The surface covered by this nanobody is a patch of helices and adjoining loops, where aliphatic side chains mix with polar and charged ones. It belongs to a HigA family addiction module antidote protein from Dyella telluris. All structures and effects described here are predictions from a model, and none has been checked by experiment.

Target sequence: MMLLSIHPQLRIDDDVPLRAPATVLQLDHMIPEALTVAQLARRSGIPAWHLHRLLTGQPLYAEEAFRLAAALHTSPLYWLMLQARHDLEKFRRESMPGGLGVHST

Starting nanobody: DVQLVESGGGLVNPGGSLRLSCAASGRISYINVFGWFRQAPGKEREFVVAILGGEIAKDAVSLEGRFTISRDNAKNTVYLQINSLRPEDTAVYYCASQVEIVDEDSGTYYIYQYWGQGTLVTVSS

Residues are numbered sequentially along each chain, not by an antibody scheme. Each round makes substitutions in the nanobody and compares the result with the incumbent, the best design so far.

## Round 1: Val33 and Tyr109

Methionine goes in place of Val33, which rests on the target's Ile31 from CDR1, and histidine in place of Tyr109, which meets the target's His52 from CDR3. The calculation strongly disfavors the pair. No reliable binding geometry emerges, and either change could be responsible.

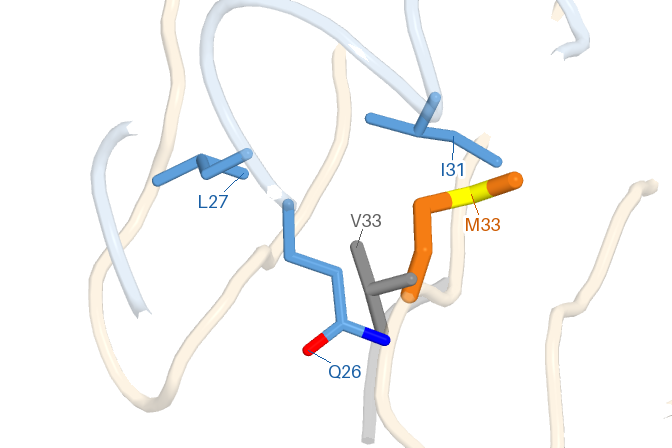
Methionine in place of Val33 near the target's Gln26, Leu27 and Ile31, with the old side chain gray, the new one orange and target residues blue. Throughout, dashed lines are the polar contacts of just the one model drawn; the text goes by what most predictions agree on, which may be fewer bonds.

## Round 2: Gly35 and Leu52

Lysine in place of Gly35, which grazes the target's Ile31, comes with phenylalanine in place of Leu52, a CDR2 residue lying against the target's Gln26 and Leu27. This variant is heavily disfavored and cannot be placed with confidence. Both side chains grow, so crowding is plausible.

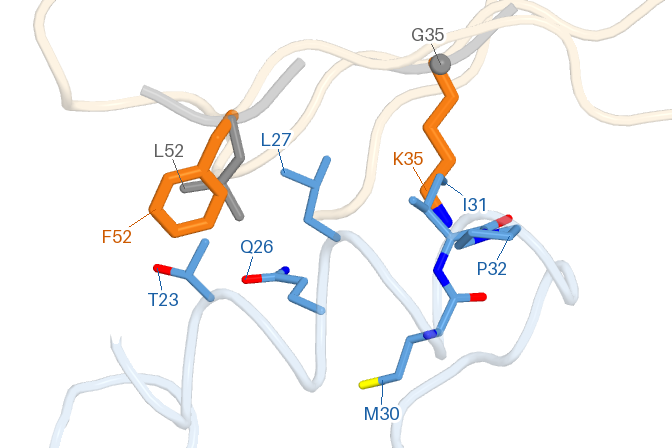
Lysine in place of Gly35 and phenylalanine in place of Leu52, with the target's Gln26, Leu27 and Ile31.

## Round 3: Gln98

In CDR3, leucine is tried in place of Gln98, which hydrogen-bonds to the target's Gln26 and to the backbone of its Leu35. The calculation disfavors it, leaving the pose uncertain. Leucine's side chain can make neither bond, which probably matters in this incumbent.

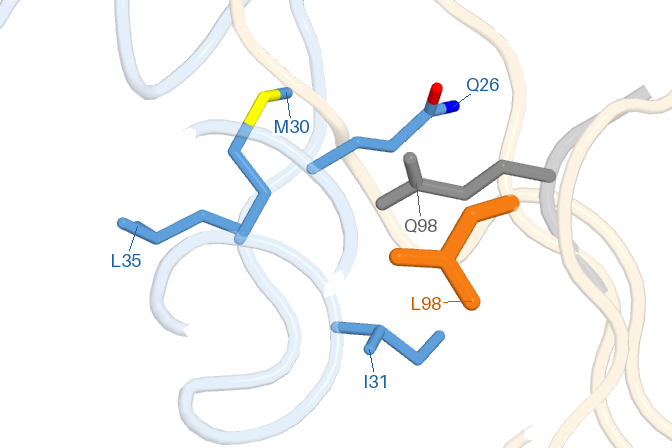
Leucine in place of Gln98 beside the target's Gln26, Met30, Ile31 and Leu35.

## Round 4: Glu55

Glu55 of CDR2 leans on the target's Arg19 and forms a salt bridge with it. Glycine in its place is strongly disfavored, and no dependable complex is predicted. Removing the side chain takes away packing and charge together while loosening the loop, any of which might hurt.

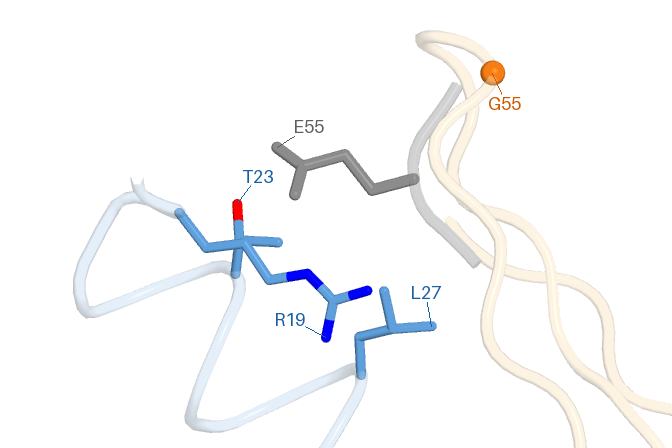
Glycine in place of Glu55 near the target's Arg19, Thr23 and Leu27.

## Round 5: Gln113

Leucine goes in place of Gln113, a CDR3 residue that lies against the target's Ala34 and Thr36 and hydrogen-bonds to the Ala34 backbone. The calculation favors this by a wide margin, making it the incumbent. Leu113 keeps both packing partners without the hydrogen bond, and the binder's Gln98 loses its bond to the target's Leu35 backbone. Covering the methyl groups of this target loop with a nonpolar side chain appears to be worth more than those bonds.

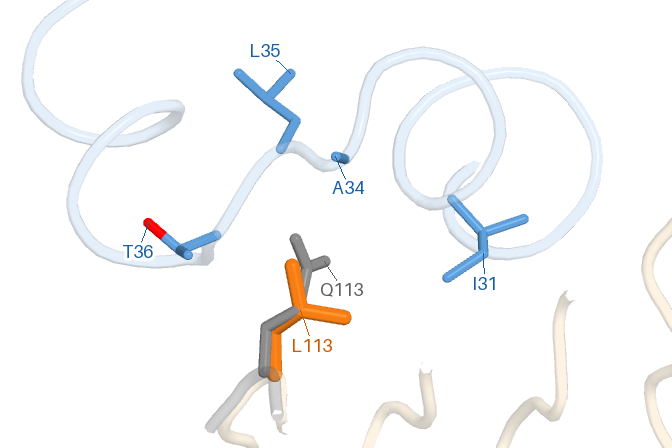
Leucine in place of Gln113, with the target's Ala34, Leu35 and Thr36.

## Round 6: Val33 and Leu52

Arginine is put in place of Val33, now against the target's Gln26 and Ile31, and proline in place of Leu52, which covers the target's Thr23, Gln26 and Leu27. The result is sharply disfavored, with no trustworthy pose. A charge beside Ile31 or proline's constraint on the backbone could each explain it.

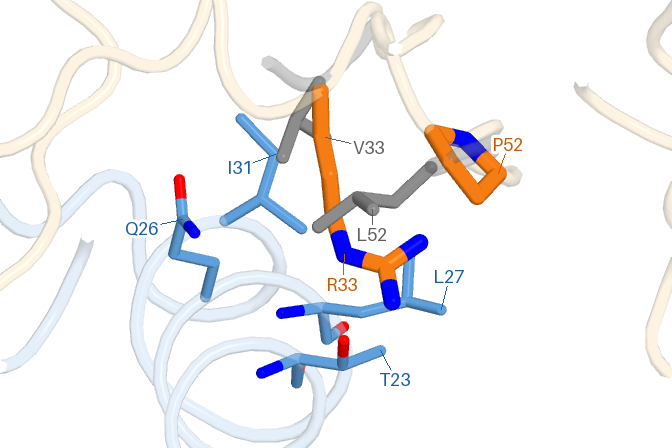
Arginine in place of Val33 and proline in place of Leu52, facing the target's Thr23, Gln26, Leu27 and Ile31.

## Round 7: Ala57 and Tyr110

This round combines aspartate in place of Ala57, which touches the target's Leu27, with arginine in place of Tyr110, which contacts the target's His52. The calculation strongly disfavors them and settles on no clear arrangement. Aspartate may be a poor neighbor for Leu27 and the target's acidic Asp28, though the arginine could also be at fault.

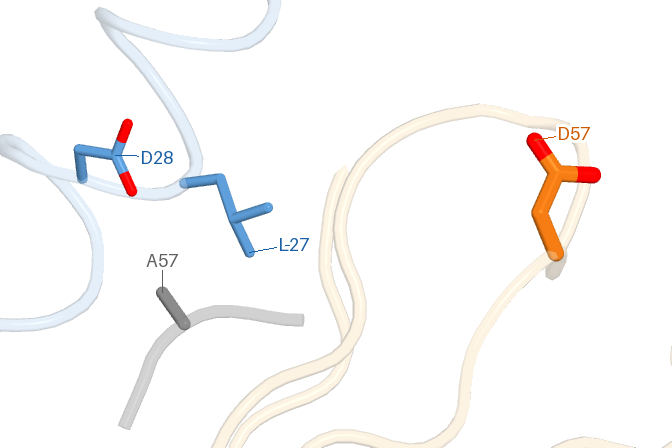
Aspartate in place of Ala57 near the target's Leu27 and Asp28.

## Round 8: Ile111

Threonine goes in place of Ile111, whose side chain meets the target's Leu55 and whose backbone hydrogen-bonds to the target's His52. The substitution is disfavored. Thr111 still reaches Leu55, but the backbone bond is no longer seen. A smaller, more polar residue probably suits this hydrophobic spot less well.

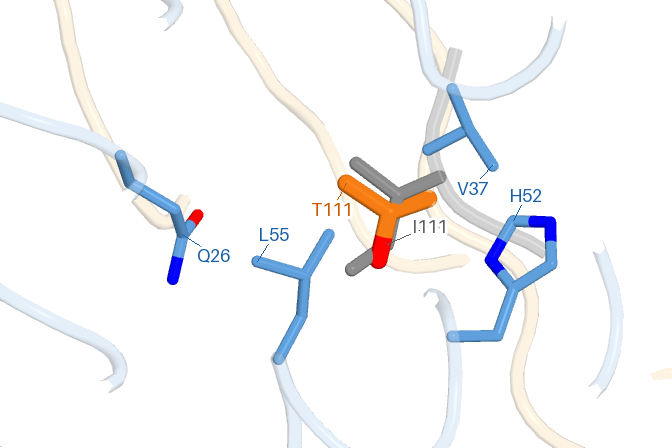
Threonine in place of Ile111, with the target's Val37, His52 and Leu55.

## Round 9: Leu113

Isoleucine is tried in place of Leu113, which sits on the target's Ala34 and Thr36. It is disfavored by a large margin, and the docking becomes uncertain. The two residues are isomers, so shape is the likely cause: isoleucine branches next to the backbone, leucine one carbon farther out.

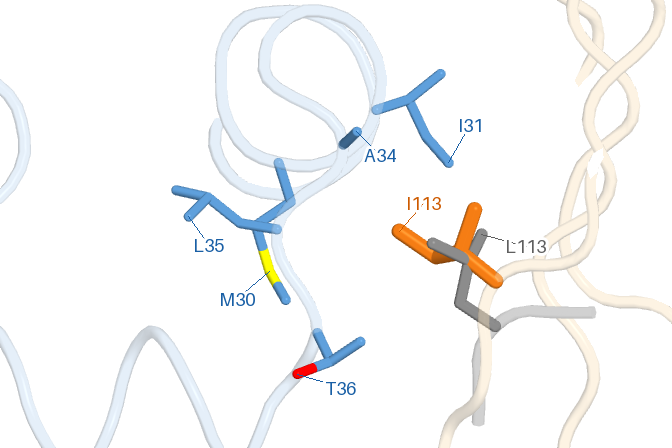
Isoleucine in place of Leu113 beside the target's Ala34, Leu35 and Thr36.

## Round 10: Gln98 and Tyr110

Leucine in place of Gln98 returns, now with histidine in place of Tyr110. In this incumbent Gln98 only brushes the target's Gln26, Met30, Ile31 and Leu35, while Tyr110 contacts the target's His52. The calculation favors the pair, and both are carried forward.

Leu98 nestles against Gln26, Met30 and Ile31, and His110 keeps the His52 contact. Unlike in round 3, the glutamine has no steady hydrogen bonds to lose, which may explain the reversal, although the histidine's share is unknown. A substitution can be worth retesting once its surroundings change.

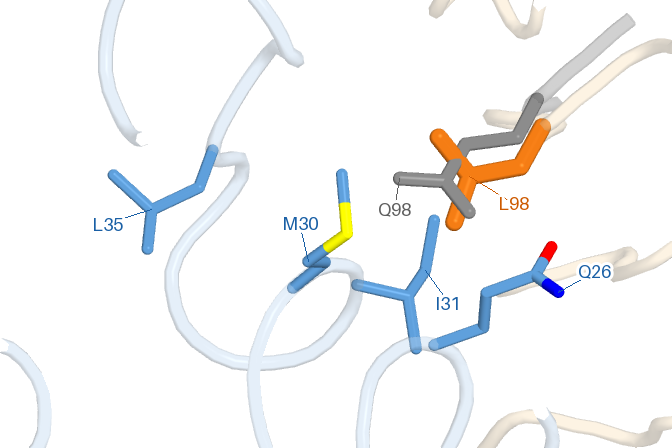
Leucine in place of Gln98 among the target's Gln26, Met30, Ile31 and Leu35.

## Round 11: Leu98

Tyrosine goes in place of Leu98, which contacts the target's Gln26, Met30 and Ile31. The calculation has no clear preference, so leucine stays. Tyr98 lies against the target's Met30, Ile31 and Leu35 and hydrogen-bonds to their backbone, while the binder's Phe47 and Glu55 pick up contacts. The cost of burying a hydroxyl may offset these gains.

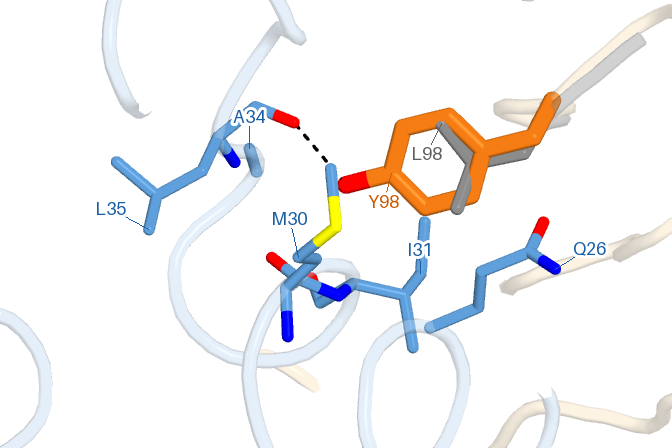
Tyrosine in place of Leu98, with the target's Met30, Ile31 and Leu35.

## Round 12: Asn32 and Asp105

Leucine is put in place of Asn32, which packs against and hydrogen-bonds to the target's Gln26, and glutamate in place of Asp105, which has no lasting target contact. Together they are strongly disfavored. Leu32 hardly reaches Gln26, Glu105 stays clear of the target, and contacts with the target's Ile31 and His52 vanish elsewhere. Losing the amide pairing is the likelier cause, though it is not tested alone.

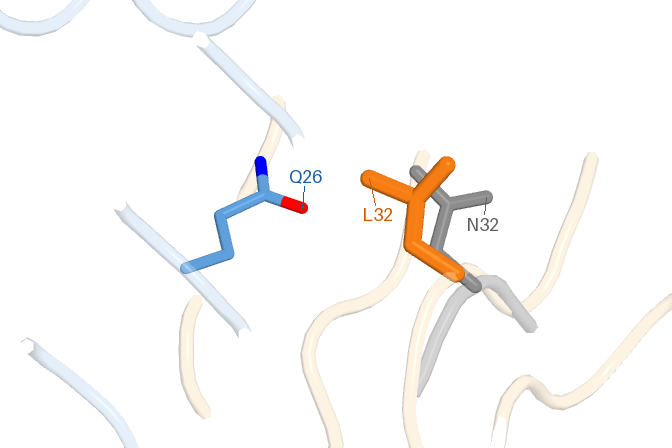
Leucine in place of Asn32 near the target's Gln26.

## Round 13: Gly35 and Ala57

Serine in place of Gly35, at the edge of the target's Ile31, accompanies phenylalanine in place of Ala57, next to the target's Leu27. The calculation weighs heavily against this variant and finds no convincing pose. One or both sites may lack room for extra atoms.

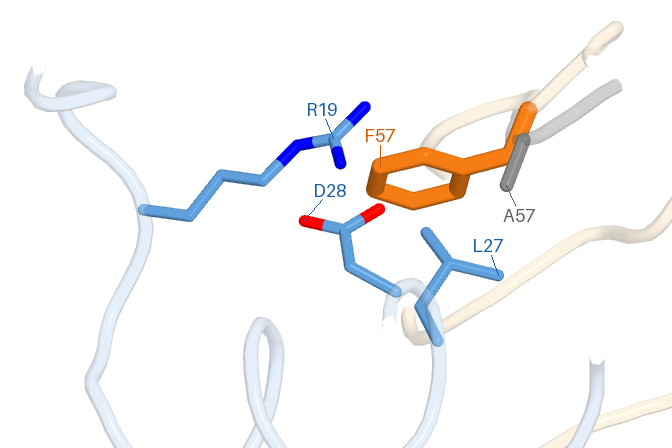
Phenylalanine in place of Ala57 near the target's Arg19, Leu27 and Asp28.

## Round 14: Gly35

Tyrosine alone goes in place of Gly35, which skims the target's Ile31. It is strongly disfavored, with no well-defined complex. Like the lysine and serine variants, this suggests that glycine leaves space that Ile31 or neighboring binder residues need.

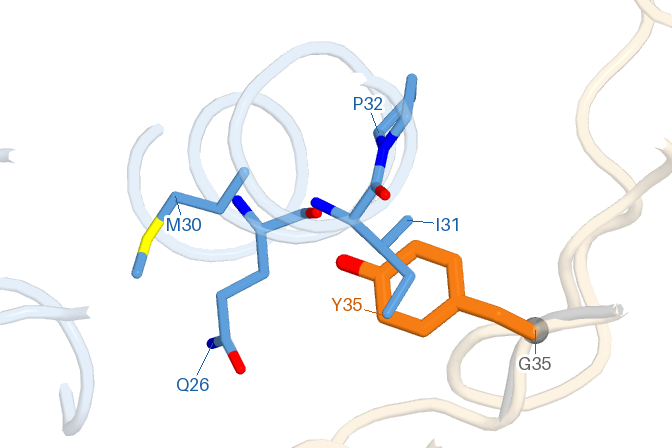
Tyrosine in place of Gly35, with the target's Met30, Ile31 and Pro32.

## Round 15: Leu52 and Glu55

Methionine goes in place of Leu52, over the target's Thr23, Gln26 and Leu27, and tyrosine in place of Glu55, the salt-bridge partner of the target's Arg19. Favored by the calculation, this pair becomes the incumbent.

Met52 keeps all three contacts and Tyr55 lies against Arg19, although the salt bridge is gone, as is a backbone hydrogen bond from the binder's Ile56 to that arginine. Flexible methionine may fit the helix better, and an aromatic ring can pair well with arginine, but neither can be credited separately. With round 4, this suggests that position 55 needs contact with Arg19 more than it needs a charge.

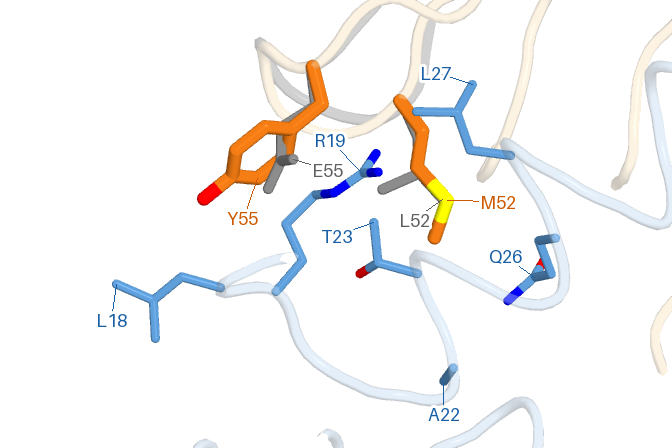
Methionine in place of Leu52 and tyrosine in place of Glu55, with the target's Arg19, Thr23, Gln26 and Leu27.

## Round 16: Ser97 and His110

Histidine is tried in place of Ser97, in faint contact with the target's Ile31, and leucine in place of His110, against the target's His52. The calculation strongly disfavors the combination. His97 makes no stable target contact, Leu110 still meets His52, and the binder's Val33 gains the target's Leu27. These contacts do not explain so large a drop.

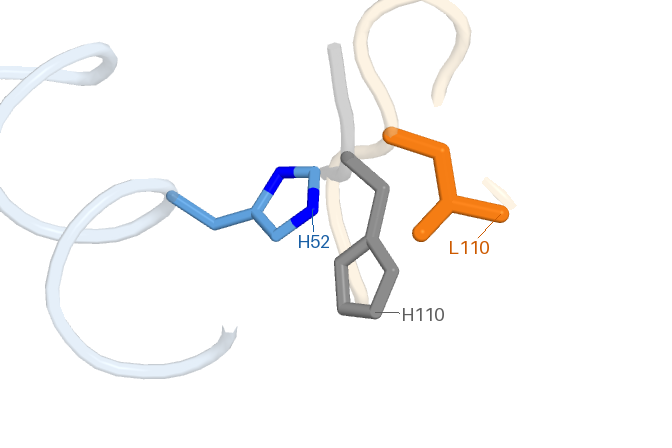
Leucine in place of His110 beside the target's His52.

## Round 17: Tyr55 and Ile56

Tryptophan in place of Tyr55, which rests on the target's Arg19, is paired with serine in place of Ile56, which grazes the target's Leu27. The variant is disfavored. Neither new residue holds a target contact, and the binder's Met52 and Ala57 lose the target's Gln26 and Leu27 respectively. CDR2 seems to pull away, through either or both changes.

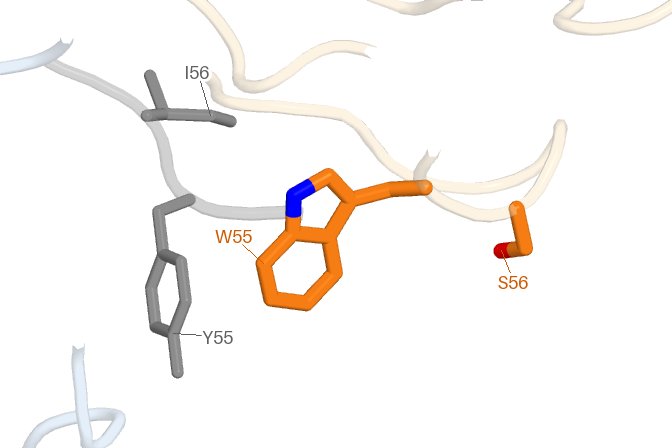
Tryptophan in place of Tyr55 and serine in place of Ile56, with no target residue near enough to draw.

## Round 18: Glu100 and Ile111

Leucine goes in place of Glu100, which brushes the target's Thr56, and serine in place of Ile111, which engages the target's His52 and Leu55. The calculation disfavors this pair. Leu100 reaches His52, and Ser111 touches the target's Val37 and hydrogen-bonds to its backbone. CDR2 gains backbone bonds, but the binder's Leu98, His110 and Leu113 each lose a packing partner. The new bonds apparently do not repay the disturbed CDR3 packing.

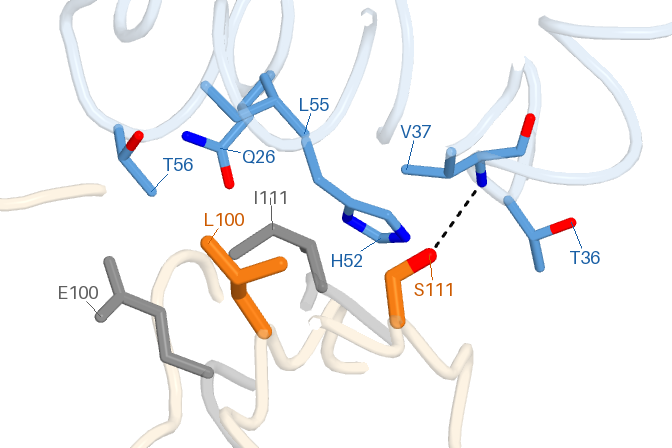
Leucine in place of Glu100 and serine in place of Ile111, with the target's Val37, His52, Leu55 and Thr56.

## Round 19: Glu100 and Ile111

Histidine is put in place of Glu100, near the target's Thr56, and glutamine in place of Ile111, against the target's His52 and Leu55. This too is disfavored. His100 only skims the target's Gln26, while Gln111 keeps isoleucine's contacts, adds the target's Val37 and hydrogen-bonds to Gln26. Burying a polar group may cost more than it returns, as with threonine and serine here, though His100 may contribute.

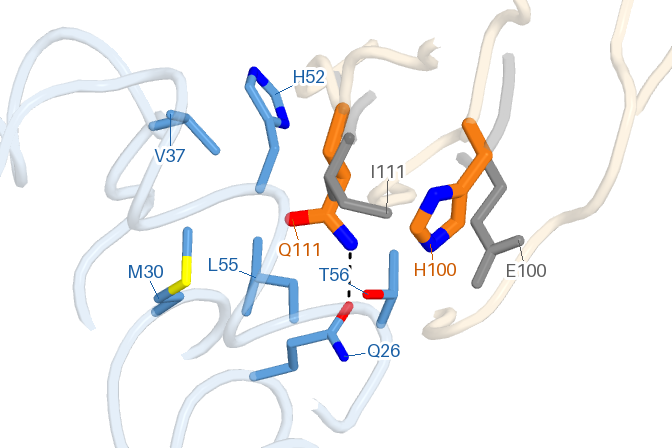
Histidine in place of Glu100 and glutamine in place of Ile111, with the target's Gln26, Val37, His52 and Leu55.

## What this target wants

The best design is the incumbent from round 15, carrying Met52, Tyr55, Leu98, His110 and Leu113. The calculation strongly favors it over the start and models its interface with confidence.

Final nanobody: DVQLVESGGGLVNPGGSLRLSCAASGRISYINVFGWFRQAPGKEREFVVAIMGGYIAKDAVSLEGRFTISRDNAKNTVYLQINSLRPEDTAVYYCASLVEIVDEDSGTYHIYLYWGQGTLVTVSS

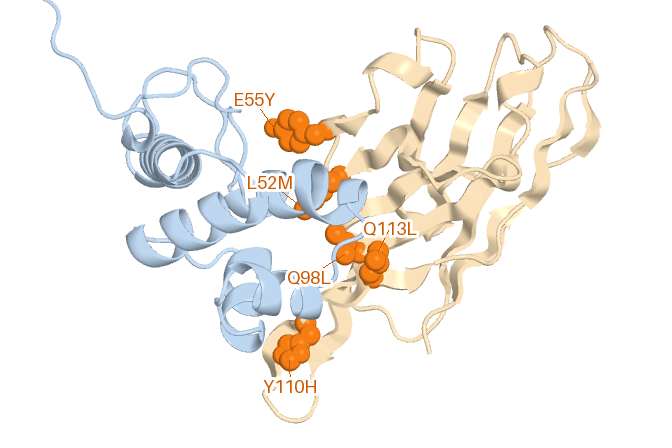
The whole final complex, with the target pale blue, the binder pale orange and side chains that differ from the start as orange spheres.

The predictions favor close, mostly nonpolar coverage of the target from Thr23 to Thr36. The clearest gain is leucine at binder position 113, over the target's Ala34 and Thr36, where even isoleucine is disfavored. With that in place, leucine or tyrosine at 98 suits the target's Met30 and Ile31. The binder's Val33 and framework Phe37, Phe47 and Trp115 complete this nonpolar cover.

On one flank, the predictions favor methionine at binder position 52 along the target's helix together with tyrosine at 55 against its Arg19. On the other, they favor keeping the binder's His110 against the target's His52 and hydrophobic Ile111 against its Leu55. The binder's Asn32 supplies a polar partner for the target's Gln26 that appears worth preserving.

They argue against enlarging the binder's Gly35, stripping the side chain from 55 or putting polar residues at 111. Less certainly, since these changes come only in pairs, they discourage bulk or charge at 33 and 57. Extra hydrogen bonds alone are no sign of better predicted binding on this surface.